User: The target is a MoaD/ThiS family protein from Kocuria: MTVHYFAAAKAARGVETEELDISDLGNGSPTTLADVLAHLGSAHTEGRASGKTLTEVFARCTFLVDGTSSRREDAVPSTGRLDIMPPFAGG
The starting antibody Fv is: VH: QVQLQQPGTELVNPGASLKMSCKTSGYTDTDGWIHWVKQTPGQGLEWIGAIDLEDDEISYSQKFKGKATLTTDTSSSTAYMQLSSLTSEDSAVYYCARSENLALAYWGQGTSVTVSS VL: QIVLTQSPSSLAVSVGEKVTLSCKSSQSGPENSPWRKLLAWYQQKSGRSPKLLLHWASQLESGVPDRFTGSGSGTDFTLTISSVKAEDLAVYYCQQSRPYTMTFGGGTKLEIK

Predicted complex (target, then binder):
């Protein structure tokens, strides 16, 4: 799936977009948004946005899976688009 | 259950300042911003500004810069809005609201402000 | 600065009629961006706080009846009530956000006859 980072999420991750293979993140179950976010947060610990790590930025974001706002327990497709949008604050 | 509690009614004199509260509880998957919205009778909703309870970051609508001042008390989970130099044009209902998915999902009951003559 | 224009400004309909409300944004979001669908709809009954009905143009909030549907992208958005009920008497507002700013439409007053 293609991941798009906006504002503080882009600052903390250091890239605007990336391709992510999520096939194994569900550990035998359908991969959830929570699984993807946990993987990204554990894989990318060095970046900062106003002193916040990527994991800390995620705590306050809106997440769109193929243009639909999604909850952490929702399953995500192996293909498609994830948009990671920090709250009201710009970037 | 996200809840926002506001005082119901405020009567104030022209030229005075008024500080109103918005106490939040039941915080969950919200983004931490408290928004303030003005509604005059017979008119629509006007966004005043917003403040981040966590970081105290603030944004104001250009129309309300110099009129409204937003502050927080994180120990009590309370946001405040102060209106300065009150006139009859400030008589309105003032809502606080919290966002979820970049929309205002949770609203207080509103504070009805009357600036008496 | 984004301006949202709602039409009509008011209307009166009978129970069971279909209603379509328009919200037009003065600016489209960037092409291939999520901002092109970032629009919310609110219902406000007399004496009450606004209630969020839909977010992201078409996503229905929990507990909102499915007779409410939203559509649109870019500049043109609609809210449709497939069969109006007496309890739908309200003012309906649209709203958009951008970084550090938020704006509301002027509202559409729906009356039931």
């Amino acid at each position: 799936m293609t991941v798009h980072y906006f504002a503080a999420a882009k600052a903390a991750r250091g890239v605007e977009t990336e391709e992510l293979d999520i096939s194994d993140l569900g550990n035998g179950s359908p991969t959830t948004l929570a699984d993807v976010l946990a993987h990204l947060g554990s894989a990318h610990t060095e970046g900062r946005a106003s002193g916040k790590t990527l994991t800390e930025v995620f705590a306050r974001c809106t997440f769109l899976v193929d243009g639909t706002s999604s909850r952490r327990e929702d399953a995500v497709p192996s293909t498609g688009r994830l948009d990671i949008m920090p709250p009201f604050a710009g970037g | 259950q996200v809840q926002l509690q506001q005082p119901g009614t405020e009567l104030v004199n022209p030229g005075a300042s008024l500080k109103m509260s918005c106490k939040t509880s039941g915080y969950t998957d919200t983004d931490g911003w408290i928004h303030w919205v003005k509604q005059t009778p017979g008119q629509g909703l006007e966004w005043i500004g917003a403040i981040d309870l966590e970081d105290d970051e603030i944004s104001y609508s250009q129309k309300f810069k110099g009129k409204a001042t937003l502050t927080t008390d994180t120990s009590s989970s309370t946001a405040y809005m102060q209106l300065s130099s009150l006139t009859s044009e400030d008589s309105a209902v003032y809502y606080c609201a919290r966002s979820e998915n970049l929309a205002l999902a949770y609203w207080g009951q509103g504070t009805s402000v009357t600036v008496s003559s | 600065q984004i301006v949202l224009t709602q039409s009509p400004s008011s209307l009166a309909v009978s129970v069971g009629e279909k209603v379509t409300l328009s919200c037009k944004s003065s600016q489209s979001g960037p092409e291939n961006s999520p901002w092109r669908k970032l629009l919310a709809w609110y219902q406000q009954k007399s004496g009450r706080s606004p209630k969020l009905l839909l977010h992201w143009a078409s996503q229905l909030e929990s507990g909102v009846p499915d007779r409410f549907t939203g559509s649109g992208s870019g500049t043109d958005f609609t809210l449709t009530i497939s069969s109006v009920k007496a309890e739908d008497l309200a003012v309906y507002y649209c709203q958009q956000s951008r970084p550090y700013t938020m704006t509301f439409g002027g509202g559409t007053k729906l009356e039931i006859k």
Where do they meet?

Expert: Numbering is sequential along each chain; binder residues carry VH or VL, and unprefixed residues are the target's. VH surrounds R60 with acidic side chains and covers the loop residues P87 to A89. VL lies against F6, L64, D83 and M85 on the strands and hydrogen-bonds to S69 and R81. Every structure and binding verdict here comes from computation, not experiment.

User: True or false: VH H35Y, VH S59T and VH L102I together weaken binding.

Expert: False, predicted binding is stronger. VH I102 trades leucine's contact with P87 for T62, M85 and F88, while VH Y35 keeps F88 and adds A89. VH T59 only grazes the target, and VH W33 moves from F88 to G90. Broader nonpolar packing may help, though no substitution can be credited alone. This candidate becomes the parent.

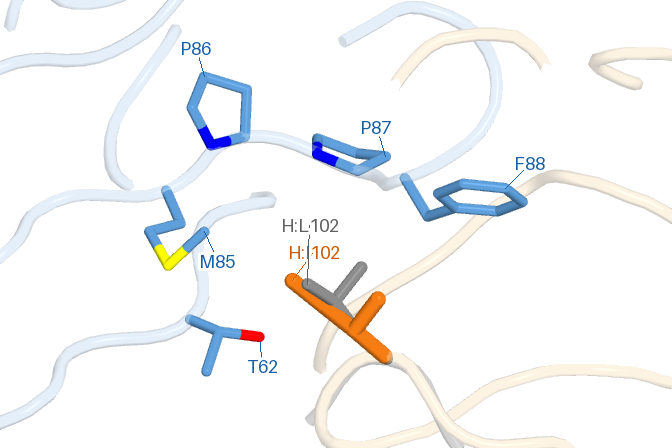
VH L102I beside T62, M85, P87 and F88, with the old side chain gray, the new one orange and target residues blue. Only one of the repeated predictions is pictured each time, with dashes for its possible hydrogen bonds; the text counts only contacts that most of the models share.

User: I only have budget for improvements. Does VH D29G, VH D52Y and VL W56F qualify?

Expert: It doesn't; predicted binding is about flat, so the parent stays. In a shifted pose, VH Y52 rests against R60 in place of a salt bridge, and VL F56 keeps L64 and M85 while adding T62. VH position 29 remains off the interface. New packing may offset the lost charge pair.

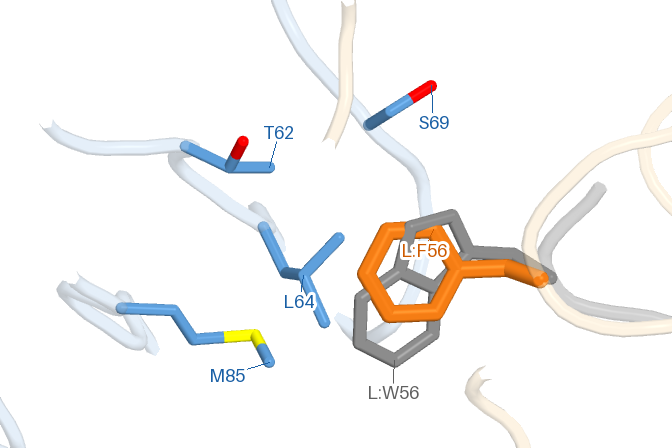
VL W56F with T62, L64 and M85.

User: Where does a candidate with VH E54L, VL P34T, VL S97T and VL T101F stand?

Expert: Far behind the parent, by prediction. VL P34 covers F6, L64, D83 and M85, whereas threonine holds only L64. VH L54 still touches R60 but cannot pair with its charge. The other substitutions leave their F88 contacts similar, so those two losses are the likelier causes.

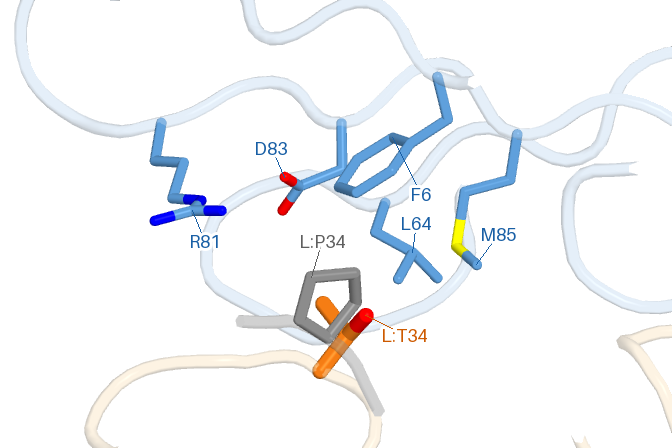
VL P34T with F6, L64, D83 and M85.

User: Would VH D52W, VH I102L and VL P99F be a gain or a loss?

Expert: A predicted loss. The pose moves, VH W52 replaces the R60 salt bridge with packing, and VH L102 leaves T62, M85 and F88 for P87. VL F99 newly reaches G91. The contacts don't single out a cause.

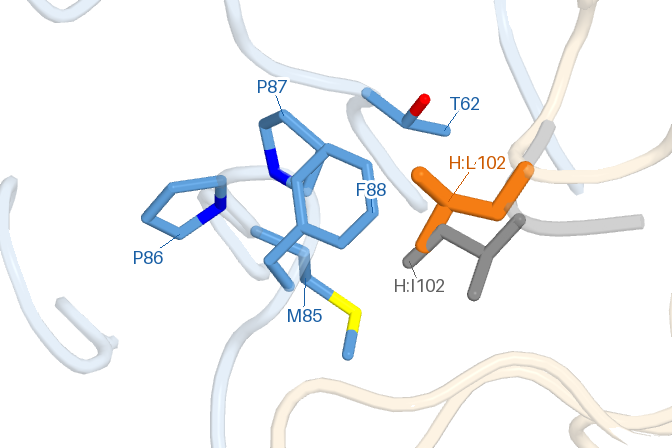
VH I102L with T62, M85, P87 and F88.

User: Is a candidate with VH D29N, VL N32F, VL S97T and VL T101I a poorer binder than the parent?

Expert: Yes, it is modelled as poorer. VL F32 loses asparagine's backbone hydrogen bond with R81, a plausible cost. VL T97 still lies against F88, VL I101 still only brushes it, and VH N29 gains just a glancing contact with R72.

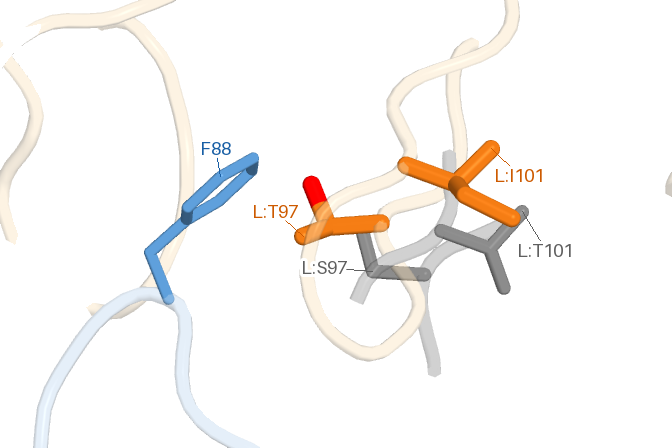
VL S97T and VL T101I near F88.

User: True or false: VH T30I, VH G32S, VH N101S and VL Y100R weaken binding.

Expert: True, computed binding weakens. VL R100 keeps A89 and gains a backbone hydrogen bond with F88, but loses tyrosine's packing against G90. VH S32 hydrogen-bonds to R60, while VH D55 loses its salt bridge there. VH S101 preserves the S69 bond, and VH I30 stays clear. The new polar contacts may not repay the lost aromatic packing.

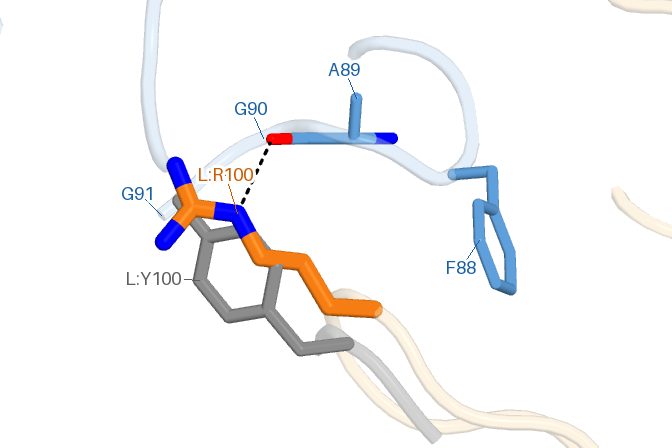
VL Y100R with F88, A89 and G90.

User: Does VH E54M with VL N32Y, VL P99A and VL Y100I earn a place in my budget?

Expert: It doesn't; expected binding falls. VH M54, VL Y32 and VL I100 all disengage, giving up the R60 salt bridge, the R81 bond and packing against A89 and G90, respectively. The rearranged pose bonds VL A99 to the F88 backbone and pairs VH E100 with R71, apparently too little compensation.

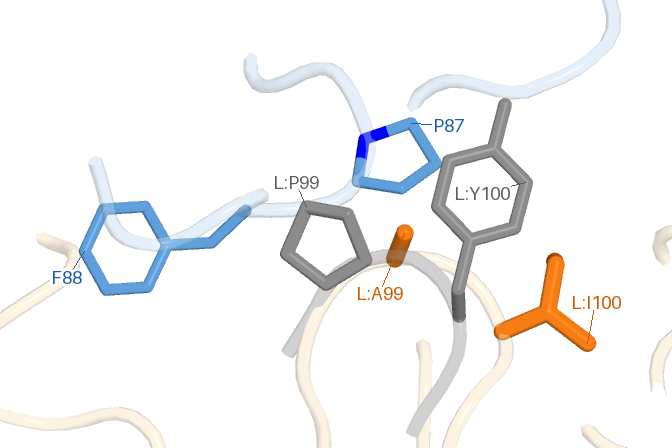
VL Y100I and VL P99A near P87 and F88, with the old binder laid onto the new pose.

User: Where do VH D31Q, VH D52R, VH E54Q and VL Y100F leave us relative to the parent?

Expert: Far behind in predicted binding. No reliable pose emerges, so the new contacts are unknown. In the parent, VH D52 and VH E54 both pair with R60; removing both charges and introducing arginine could turn attraction into repulsion.

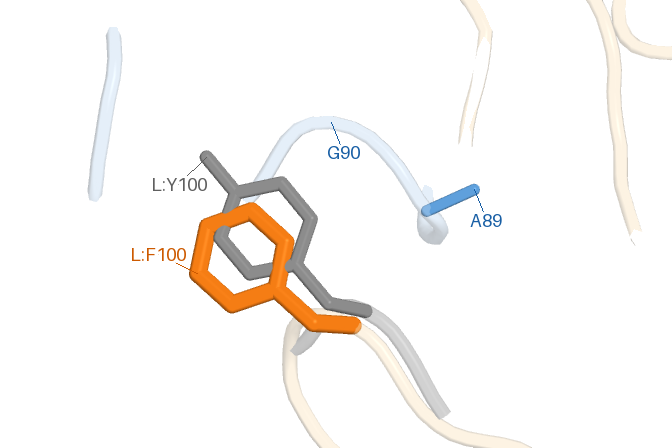
VL Y100F with A89 and G90.

User: Gain or loss for VH G32N, VH Y35H and VL P34M?

Expert: A large predicted loss. The complex is too uncertain to read contacts from. The substitutions remove the VH tyrosine against F88 and A89 and the VL proline against the strands, where flexible methionine may be a poor replacement for a compact ring.

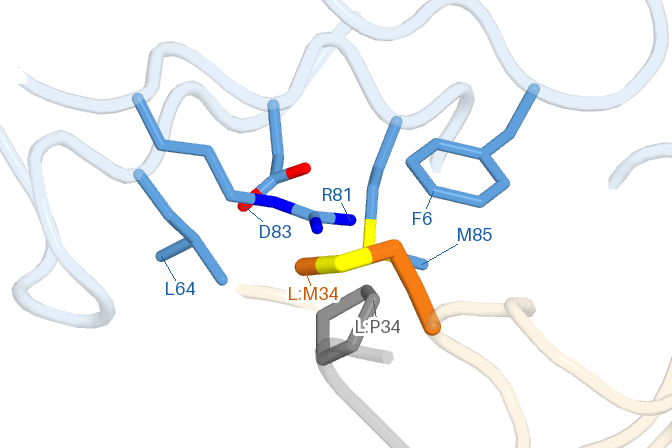
VL P34M with F6, L64, D83 and M85.

User: Do VH G32P, VH Y35H, VH I102K and VL W35Y make a poorer binder?

Expert: Yes, far poorer in the prediction. VH K102 keeps M85 and bonds to the P86 backbone but loses T62 and F88, and VH H35 loses A89. VH P32 meets R60, while VL Y35 retains M85. Placing lysine's charge among nonpolar residues is probably costly.

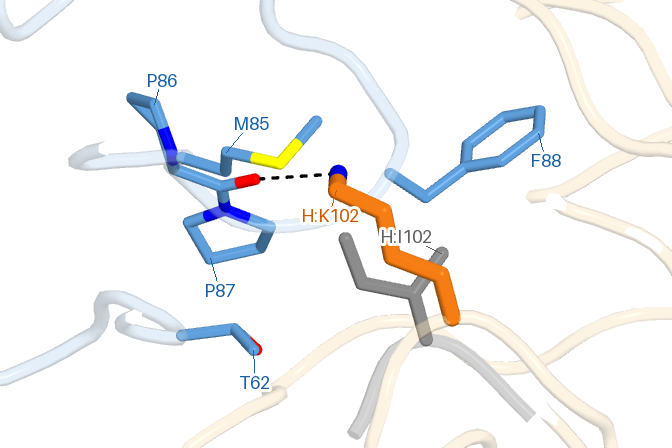
VH I102K with T62, M85, P86 and F88.

User: True or false: VH D29S, VH Y35N and VL S33T weaken binding.

Expert: True, as modelled. The smaller VH N35 holds F88 but not A89, and VH W33 slips from A89 and G90 onto F88. VL T33 gains F6, and VH S29 skims A59. Losing tyrosine's broad ring may outweigh those additions.

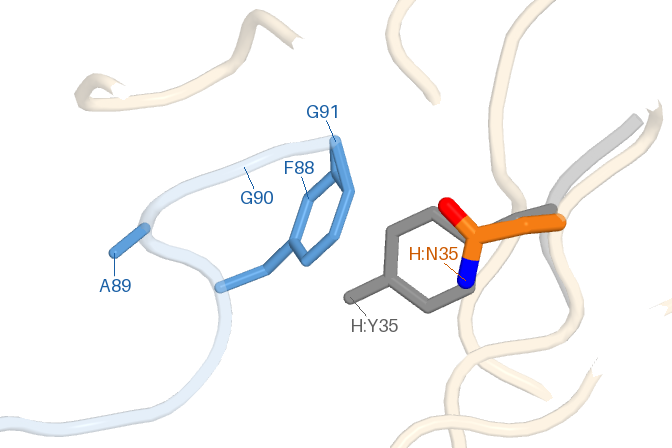
VH Y35N with F88 and A89.

User: Does VH D55K with VH I102L, VL W35F and VL P99F qualify for my budget?

Expert: It qualifies; predicted binding rises. Where tryptophan meets only M85, VL F35 also reaches F6, A89, G90 and G91. VL F99 lies against G91 and forms a backbone hydrogen bond with G90, perhaps using the amide hydrogen that proline lacks. VL P30 and VL R98 also engage G91. This hold on the target's tail seems to outweigh looser packing at VH L102 and the loss of VH D55's salt bridges to K52 and R60. All four substitutions enter the new parent.

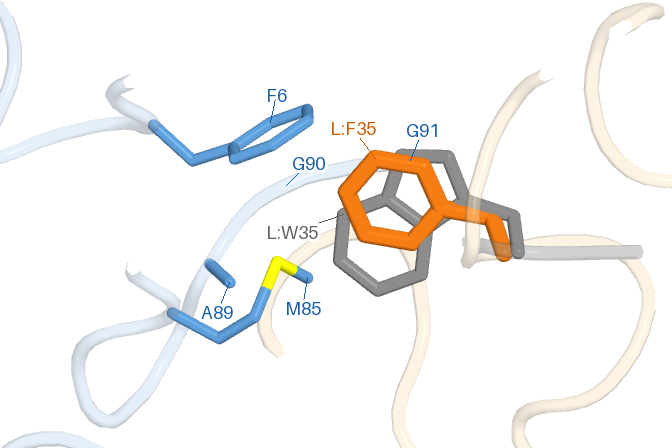
VL W35F with F6, M85, A89, G90 and G91.

User: Where does VH D31V with VL P34K and VL Y100L stand against that parent?

Expert: Behind it, by prediction. VL K34 loses F6 and brings a positive charge close to R81, which is probably unfavorable. VH V31 gives up R60 and P87. In the altered pose, VL L100 bonds to R60 and F88 through its backbone, while VH W33 and VH Y35 come off F88.

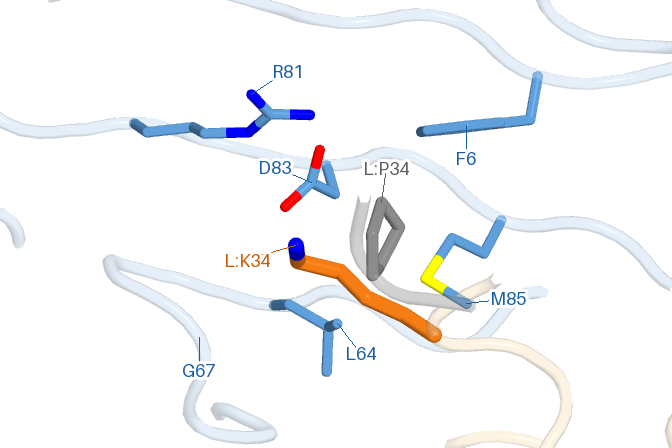
VL P34K with F6, L64, R81, D83 and M85.

User: Would VH G32S, VL N32R and VL F99P be a gain or a loss?

Expert: A large computed loss. Restoring VL P99 removes its position's G90 bond and G91 packing, and VL R32 loses the R81 bond. As the binder repositions, VH S32 meets R60 but VH D52 loses its salt bridge. Several anchors appear to fail together.

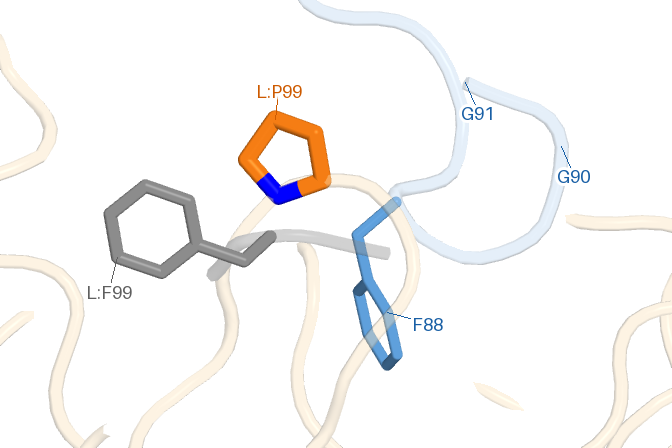
VL F99P with F88, G90 and G91.

User: Is a candidate with VH T30Y, VH W33M, VH N101Y and VL F99L poorer than the parent?

Expert: Yes, it is expected to bind less well. VH M33 keeps F88 but loses P87, and VH K55 now sits near the like-charged R60; either could hurt. VH Y101 adds S69 to its T62 contact, VH Y30 makes only glancing contacts, and VL L99 preserves the G90 bond and G91 packing.

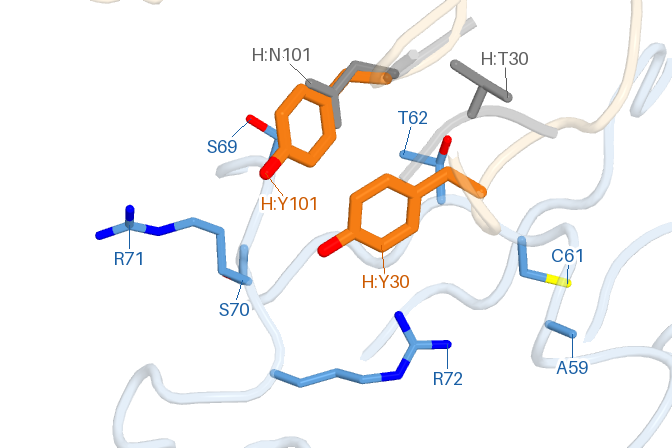
VH N101Y and VH T30Y with A59, C61, T62 and S69.

User: Which design comes out best?

Expert: The best predicted binder is: VH: QVQLQQPGTELVNPGASLKMSCKTSGYTDTDGWIYWVKQTPGQGLEWIGAIDLEKDEITYSQKFKGKATLTTDTSSSTAYMQLSSLTSEDSAVYYCARSENLALAYWGQGTSVTVSS VL: QIVLTQSPSSLAVSVGEKVTLSCKSSQSGPENSPFRKLLAWYQQKSGRSPKLLLHWASQLESGVPDRFTGSGSGTDFTLTISSVKAEDLAVYYCQQSRFYTMTFGGGTKLEIK
It carries VH H35Y, VH D55K, VH S59T, VL W35F and VL P99F, with VH position 102 back at leucine. Its computed binding is far better than the start's, and its interface is confidently modelled.

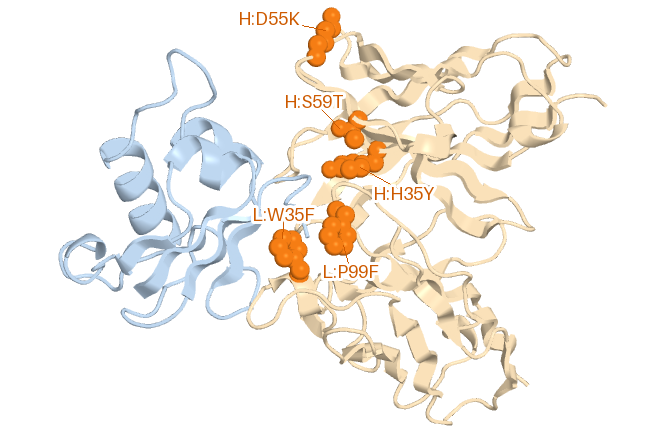
The final complex, with the target pale blue, the binder pale orange and side chains that differ from the start as orange spheres.

User: What does this target want from a binder?

Expert: The substitutions come in groups, so individual roles are inferred. The predictions favor compact, nonpolar VL P34 against F6, L64 and M85, with VL F35 spanning that patch and the tail. At VL position 99, phenylalanine or leucine supplies a backbone bond to G90. Aromatic VH W33, VH Y35 and VL Y100 surround F88. Acidic VH D52 and VH E54 pair with R60, although tyrosine appears tolerable at VH position 52. Polar VL N32 and VL Q59 hydrogen-bond to R81 and S69.

The predictions disfavor candidates that put a positive charge at VH position 52, VH position 102 or VL position 34, shrink the rings around F88, or replace VH G32, VH E54, VL N32 or VL P34.